Interviewer: The target is a profilin superfamily protein from Hexamita inflata, with this sequence: MISTGYAIMTIEEQKCNILTQNNIKFDEQNLLKLLVTREQAITIGMKINDQRYEVYQYEKKDGELQIQGRTQSMESGFAVVVIDKHLAITYYDYPLLAPSCIKWVKEQLIQVMKK

The starting antibody Fv, numbered sequentially along each chain, is: VH: EVQLVESGGGLIQPGGSLRLSCVVSGFTVSKYAMSWIRQAPGKGLEWVSVIDKNGDTYYADSVKGRFTISRDSSQNTLYLQMNSLRAEDTAVYYCARESFSIDAWGQGTLVTVSS VL: DIQMTQSPSPLSASVGDRVTITCQASQDIQMYLNWYQQKPGKAPKLLIHDASNLAAGVPSRFSGSGSGTDFTFTISSLQPEDIATYYCQQIYDMPTTFGGGTKVEIK

Structure prediction before any mutation:
Amino acid sequence: MISTGYAIMTIEEQKCNILTQNNIKFDEQNLLKLLVTREQAITIGMKINDQRYEVYQYEKKDGELQIQGRTQSMESGFAVVVIDKHLAITYYDYPLLAPSCIKWVKEQLIQVMKK
Amino acid sequence: EVQLVESGGGLIQPGGSLRLSCVVSGFTVSKYAMSWIRQAPGKGLEWVSVIDKNGDTYYADSVKGRFTISRDSSQNTLYLQMNSLRAEDTAVYYCARESFSIDAWGQGTLVTVSS
Amino acid sequence: DIQMTQSPSPLSASVGDRVTITCQASQDIQMYLNWYQQKPGKAPKLLIHDASNLAAGVPSRFSGSGSGTDFTFTISSLQPEDIATYYCQQIYDMPTTFGGGTKVEIK
């Protein structure tokens, strides 16, 4: 596992269906609102383990949505990856870096999707 | 007020050992990733080592096996034990509170390795 | 390790000029690149994170762009207080690495 914590779920119209959850605590309604628009994601941010993360990237490409953010002091980062109805959320404390953590959690997400 | 104060630098011969200290105030040393970053005279910045919140340690290849980062939470102090010193280790060594960006630095301590 | 190459170095410009500094990575680092300002005798200060995001309290004349291997840092109108050495840093993979620096001087 190459992250501080993560969860994998399916998303069906306003509902999260948690499949795996490891060392992460978040508000499902906060997460669902994050997915609506770039402007809303930047405005509301994400709370994970009682820490607020500001969103600085919201990118849709090739059927994948990726959202990234960091705490204001930049000691922790988070990412959300959505492919079709499947979502992974992860956070990572420095020196765990975003590229390796995102790659790892996306691999886990893709494995779940292949079942 | 966040302060990081390095000490222990000096002139040493190649092959020698030196221990740097960084006394921290304004935050708890064990609550953040802490790092050593060095800058050779007239040159750029080089990351040397980090100790994360969990106490796991990471090193640049150029110092791995020779340098040891550690901390003492009761003294709120970060350390760098430097063994088998080489001329290329000559630099100002900065203690830093590390994150995805470096937001708090000491003023540095000079280590000169010369015969 | 990922090598970061900055240019130009040094750079001379007049107050009011548009200043452009480039940073090139030895491999694709996506947008995981920071820019720092370092004045003589001082520790570096973060200006831009993740290629284009202005850090809190940093004047809007500073900007960054790029992705992949080629990155650009711009000062839209050089001020006397902007005289410093500027460093890029990749945060794509450990160890994180810095460029060699670009010293900006007044003509």

Designer: All structures and binding effects here are computed predictions, with no experimental measurement behind them.

Interviewer: Does heavy p.Phe100Tyr make this binder stickier to the target?

Designer: No, it is predicted to be about equally sticky. In CDR-H3, heavy Phe100 lies among target Arg70, Ser76, Tyr92, Tyr94 and Leu97. Tyrosine keeps those neighbours and adds hydrogen bonds to the backbone of target Tyr92, Tyr94 and Leu96. The cost of stripping water from its hydroxyl may cancel that gain. The starting design remains the running best.

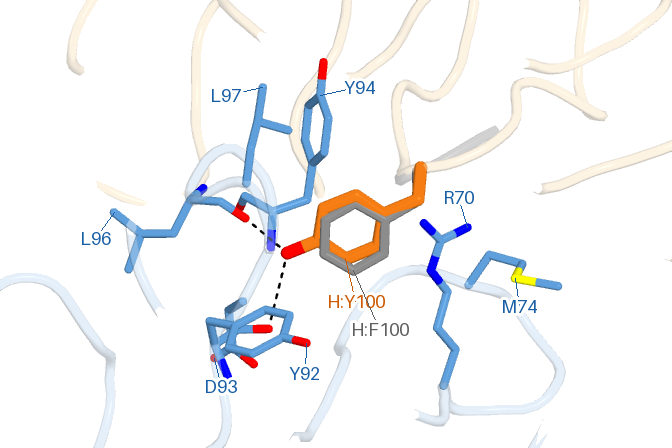
Heavy p.Phe100Tyr, with the old side chain gray, the new one orange, and target residues including Arg70, Tyr92, Tyr94 and Leu96 blue. Throughout, dashed lines are the polar contacts of just the one model drawn; the text counts only contacts that most of the models share.

Interviewer: Do heavy p.Asp52Ser and p.Ser99Asn together improve complementarity at the interface?

Designer: No, predicted binding is essentially unchanged. In CDR-H2, serine touches target Pro95 as aspartate does. In CDR-H3, asparagine keeps the hydrogen bond to target Met74's backbone but packs only against target Glu75, and heavy Phe100 loses its backbone bond to that methionine. Neither edit is kept.

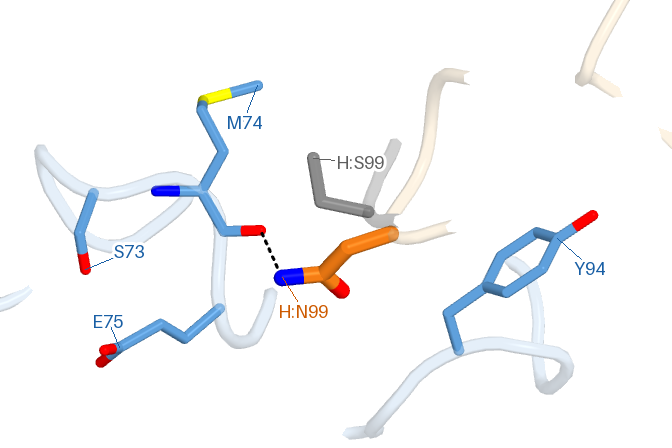
Heavy p.Ser99Asn beside target Ser73, Met74, Glu75 and Tyr94.

Interviewer: Does heavy p.Glu98Trp disrupt association with the target?

Designer: Yes, modelled association weakens, so the edit is dropped. This CDR-H3 position trades contact with target Tyr94 for Pro95, and the pose shifts. Despite some new contacts, heavy Phe100 loses target Ser76, Tyr92 and its backbone bond to Met74. The bulky indole probably unseats the loop.

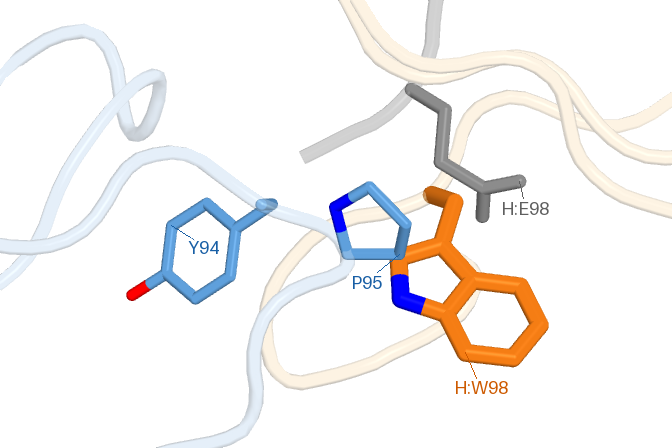
Heavy p.Glu98Trp with target Tyr94 and Pro95.

Interviewer: Are light p.Tyr32Asp and p.Ile91Thr likely to make the binder stickier?

Designer: No, the pair is predicted to be less sticky and is set aside. Light Tyr32, in CDR-L1, hydrogen-bonds to target Gln68 and covers target Ala98 and Pro99. Aspartate gives that up for a salt bridge to target Arg70, seemingly a poor exchange. Light position 91, in CDR-L3, only grazes the target either way, though its share of the loss is unknown.

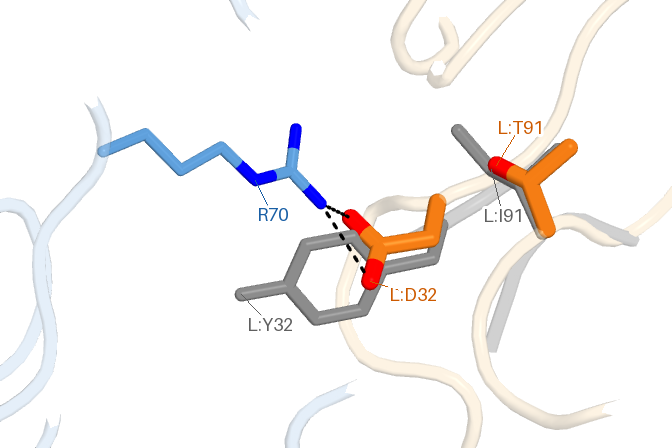
Light p.Tyr32Asp and p.Ile91Thr near target Arg70, with the old binder laid onto the new pose.

Interviewer: I'm curious whether heavy p.Asp103Leu leaves the target bound more firmly than the running best does.

Designer: Yes, far more firmly in the prediction, and this variant becomes the running best. The CDR-H3 aspartate hardly reaches target Ser73, whereas leucine rests against both Ser73 and Met74. Elsewhere, heavy Ser101 gains a hydrogen bond to target Arg70, and light Asn53 meets target Tyr56. Contact with the methionine plausibly helps both chains settle.

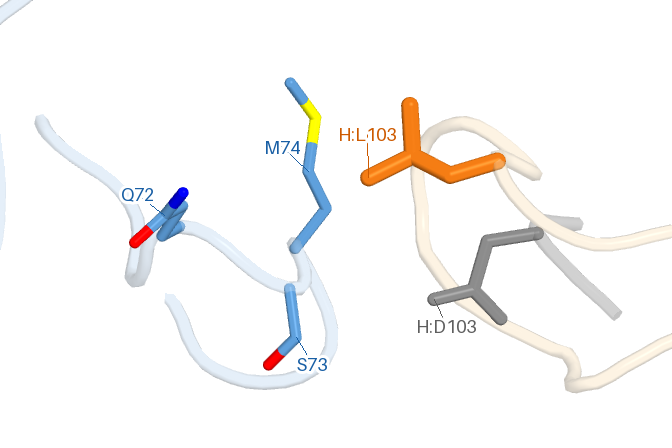
Heavy p.Asp103Leu beside target Gln72, Ser73 and Met74.

Interviewer: Does heavy p.Ser99Arg make that design stickier?

Designer: No, it is predicted to be far less sticky, so serine stays. Arginine adds a salt bridge to target Glu75 and a hydrogen bond to target Ser73's backbone. However, heavy Leu103 loses Ser73, and heavy Ser101 loses its bond to target Arg70. The long side chain may disturb its neighbours more than an exposed charge pair can repay.

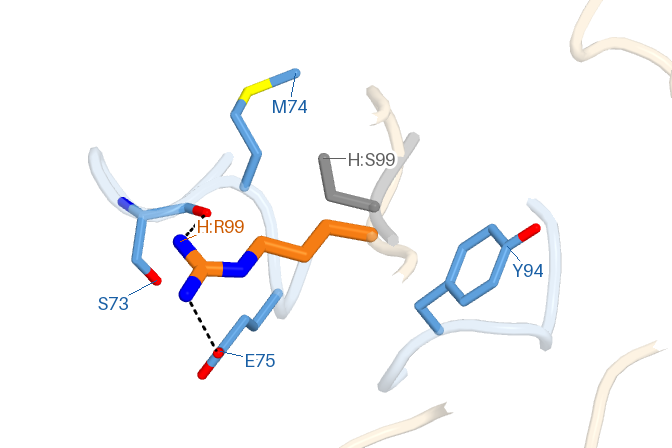
Heavy p.Ser99Arg with target Ser73, Met74, Glu75 and Tyr94.

Interviewer: Does combining heavy p.Phe100Tyr with light p.His49Asp improve complementarity?

Designer: No, computed binding worsens sharply, and both are dropped. The tyrosine again bonds to the target backbone. Light His49, a framework residue, lies against target Tyr56 and Met74, but aspartate makes only glancing contacts, and light Asn53 also loses Tyr56. Since the tyrosine alone is neutral in the starting design, losing the histidine ring is the likelier cause.

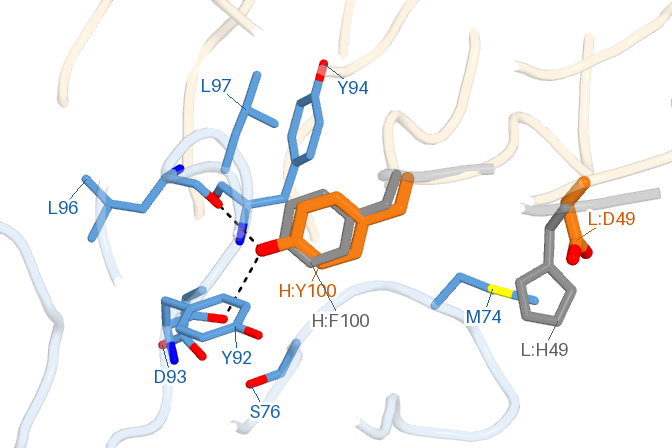
The heavy p.Phe100Tyr and light p.His49Asp variant, with target Met74, Tyr92, Tyr94 and Leu96.

Interviewer: Do light p.Tyr32Lys and p.Asn53Ala disrupt association?

Designer: Yes, the predicted disruption is large, and neither is kept. Lysine hydrogen-bonds to target Tyr56 and Gln68 and still touches Pro99, but leaves Ala98 uncovered. In CDR-L2, alanine loses most of asparagine's contact with target Tyr56. Both edits give up packing, and either could be responsible.

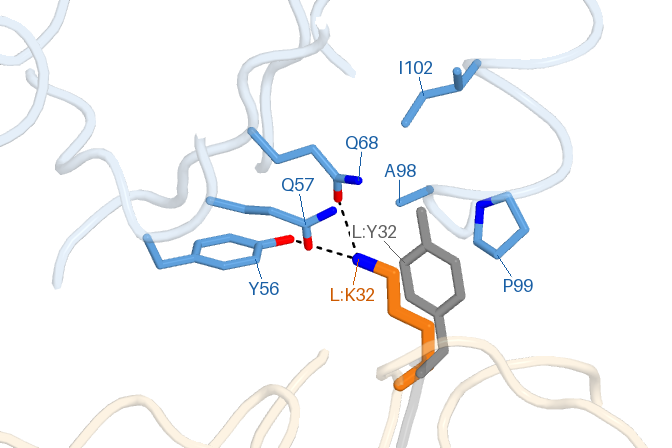
Light p.Tyr32Lys among target Tyr56, Gln68, Ala98 and Pro99.

Interviewer: Is light p.Tyr32Arg on its own likely to make the binder stickier?

Designer: No, it is likely far less sticky, and tyrosine stays. Arginine also bonds to target Tyr56 and Gln68 and loses Ala98, while bringing positive charge close to target Arg70. Repulsion may contribute, but the variant with aspartate here also fares worse, so the missing aromatic ring is the more general explanation.

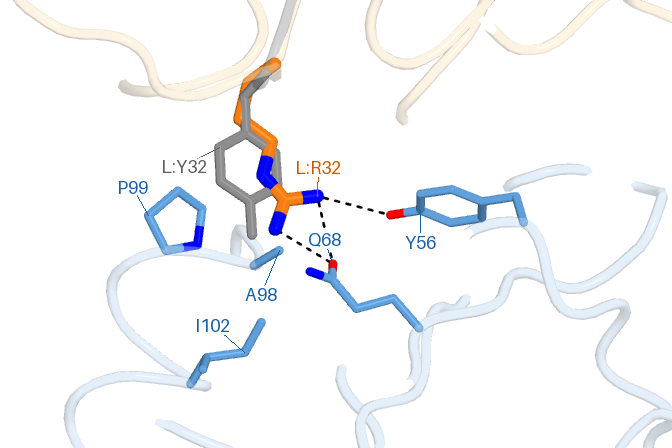
Light p.Tyr32Arg among target Tyr56, Gln68, Ala98 and Pro99.

Interviewer: What about heavy p.Ser99Gly with p.Phe100His: is the target held more firmly?

Designer: Yes, more firmly by prediction, making this the running best. Glycine gives up most of serine's contact with target Met74 and Glu75. Histidine keeps a ring against target Tyr92 and Tyr94, loses Leu97, and adds hydrogen bonds to Arg70 and the Leu96 backbone. Heavy Ser101 meanwhile lets go of that arginine. A smaller polar ring may suit this pocket, and glycine may ease the loop's turn, but their effects can't be separated.

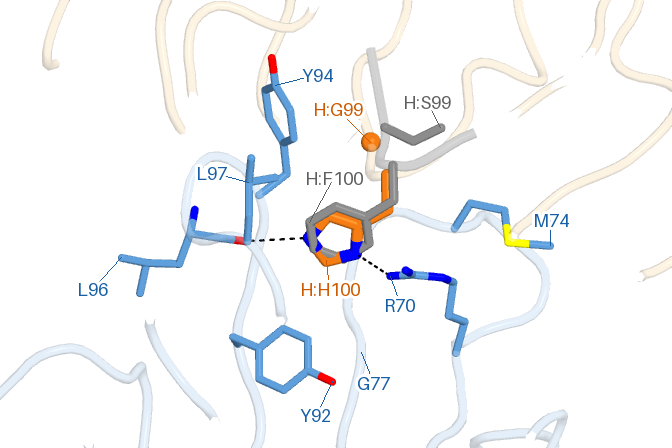
Heavy p.Phe100His and p.Ser99Gly with target Arg70, Met74, Tyr92, Tyr94 and Leu96.

Interviewer: Do heavy p.Ser101Leu and light p.Tyr32Leu make it stickier?

Designer: No, far less sticky in the model, so both are discarded. Heavy Leu101 touches target Met74 as serine does, but heavy Leu103 loses that contact. Light Leu32 retains only target Pro99, giving up Gln68 and Ala98. Crowding at the methionine and loss of the tyrosine could both matter, and a new salt bridge from heavy Arg97 to target Glu75 doesn't compensate.

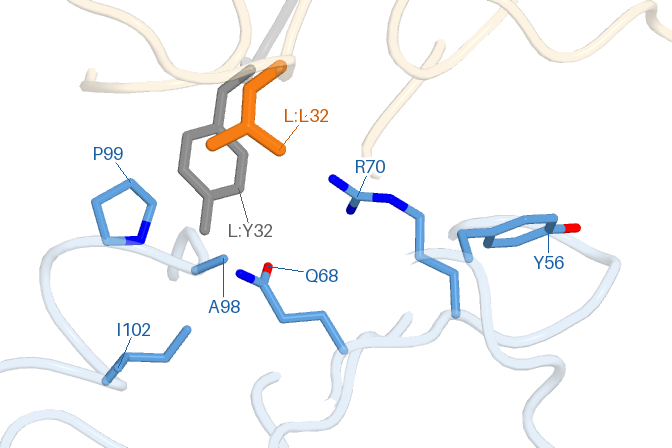
Light p.Tyr32Leu near target Gln68, Ala98 and Pro99.

Interviewer: Do heavy p.Ser101Ala and p.Leu103Glu improve complementarity?

Designer: No, predicted binding barely changes, and the running best stands. Alanine preserves the contact with target Met74. Glutamate loses target Ser73 but still reaches Met74, presumably through its carbon stem. That suggests leucine's advantage over aspartate involves reaching the methionine rather than simply removing a charge, though the accompanying alanine blurs the comparison.

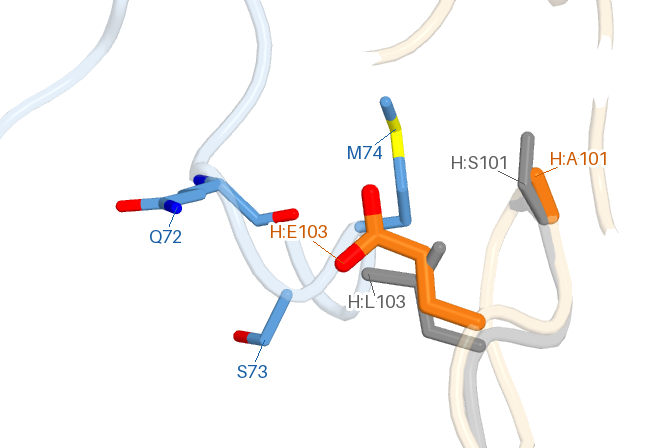
Heavy p.Leu103Glu and p.Ser101Ala beside target Gln72, Ser73 and Met74.

Interviewer: Does heavy p.Tyr32Phe disrupt association?

Designer: No, modelled association is about the same. This is the heavy chain's tyrosine, in CDR-H1, and either ring lies against target Glu75. The hydroxyl appears dispensable, but removing it brings no advantage, so the edit isn't carried forward.

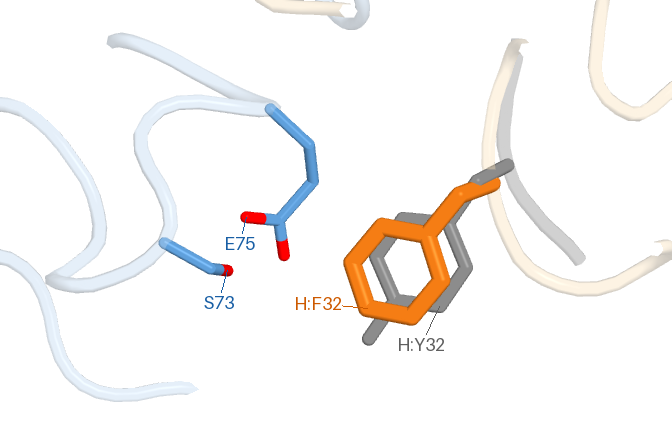
Heavy p.Tyr32Phe near target Ser73 and Glu75.

Interviewer: Are heavy p.Tyr58Ser and p.Glu98Asp likely to make the binder stickier?

Designer: No, stickiness is likely unchanged, and neither is adopted. In CDR-H2, serine loses the tyrosine's contact with target Pro95. Aspartate packs against and hydrogen-bonds to target Tyr94, just as glutamate does in the running best. The shorter acid seems sufficient, and the lost proline contact seems minor.

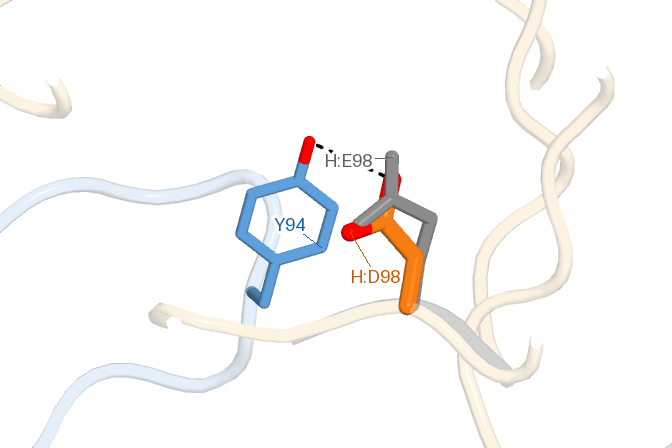
Heavy p.Glu98Asp beside target Tyr94.

Interviewer: And does heavy p.Tyr58Phe leave the target bound more firmly than the running best does?

Designer: No, about as firmly by prediction, so tyrosine remains. Phenylalanine keeps the ring against target Pro95. With serine also tolerated in its paired variant, this position appears to contribute little.

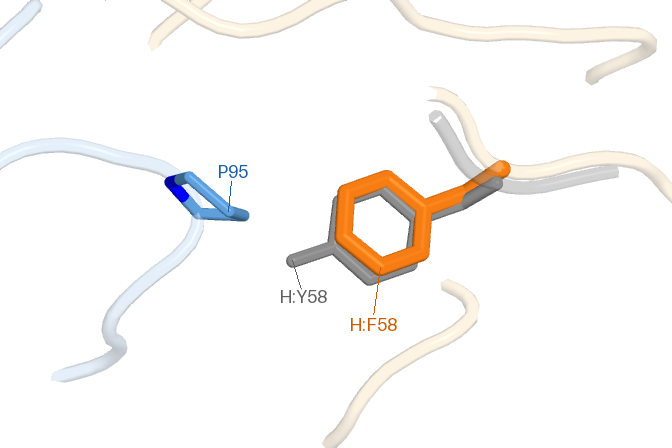
Heavy p.Tyr58Phe against target Pro95.

Interviewer: Do heavy p.Ser101Met and light p.Met94Phe make the binder stickier?

Designer: No, the variant is predicted to be less sticky and isn't kept. Heavy Met101 adds contact with target Arg70 alongside Met74. In CDR-L3, phenylalanine keeps target Tyr94 but exchanges Leu97 for Pro95, while light Tyr32 loses its packing against target Gln68. The extra bulk may fit poorly, but the contacts don't show which edit is responsible.

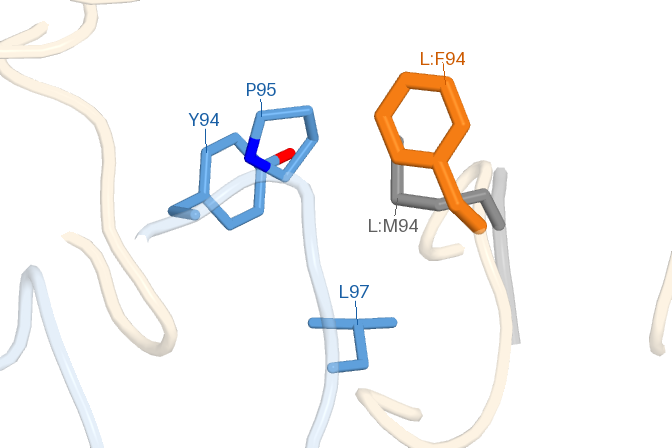
Light p.Met94Phe with target Tyr94, Pro95 and Leu97.

Interviewer: Which design is best overall?

Designer: The one carrying heavy p.Ser99Gly, p.Phe100His and p.Asp103Leu, all in CDR-H3. It is predicted to bind far better than the start, with a confidently modelled interface. Its sequence is: VH: EVQLVESGGGLIQPGGSLRLSCVVSGFTVSKYAMSWIRQAPGKGLEWVSVIDKNGDTYYADSVKGRFTISRDSSQNTLYLQMNSLRAEDTAVYYCAREGHSILAWGQGTLVTVSS VL: DIQMTQSPSPLSASVGDRVTITCQASQDIQMYLNWYQQKPGKAPKLLIHDASNLAAGVPSRFSGSGSGTDFTFTISSLQPEDIATYYCQQIYDMPTTFGGGTKVEIK

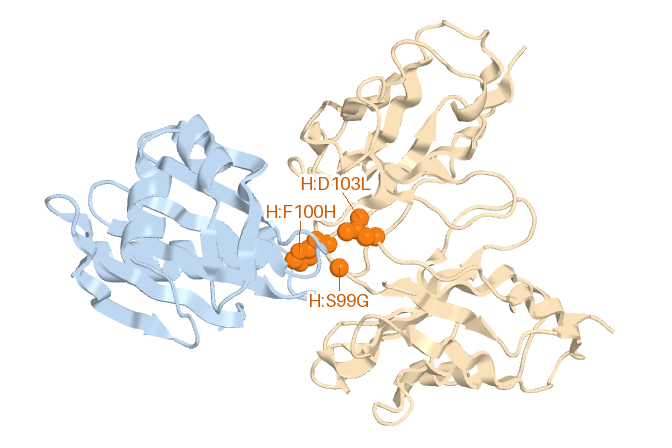
The whole final complex, with the target pale blue, the binder pale orange and side chains that differ from the start as orange spheres.

Interviewer: What does this target want from a binder?

Designer: The predictions favor a ring at heavy 100, seated among target Arg70, Ser76, Tyr92 and Tyr94, with the best result from histidine next to glycine at heavy 99. Heavy 103 should reach target Met74, as leucine does. The best variants keep heavy 101 small and an acid at heavy 98 against target Tyr94.

On the light chain, they favor Tyr32, whose ring covers target Ala98 and Pro99 and whose hydroxyl can bond to target Gln68. Every variant replacing it fares worse. Light His49 and Asn53 look worth keeping against target Tyr56, although they change only in paired edits. Light Asp50 and heavy Lys53 form salt bridges with target Arg70 and Asp93 respectively, but their importance is untested. Heavy 32 and 58 appear more forgiving.

The predictions argue against tryptophan at heavy 98, arginine at heavy 99, and trading established packing for an extra salt bridge or hydrogen bond.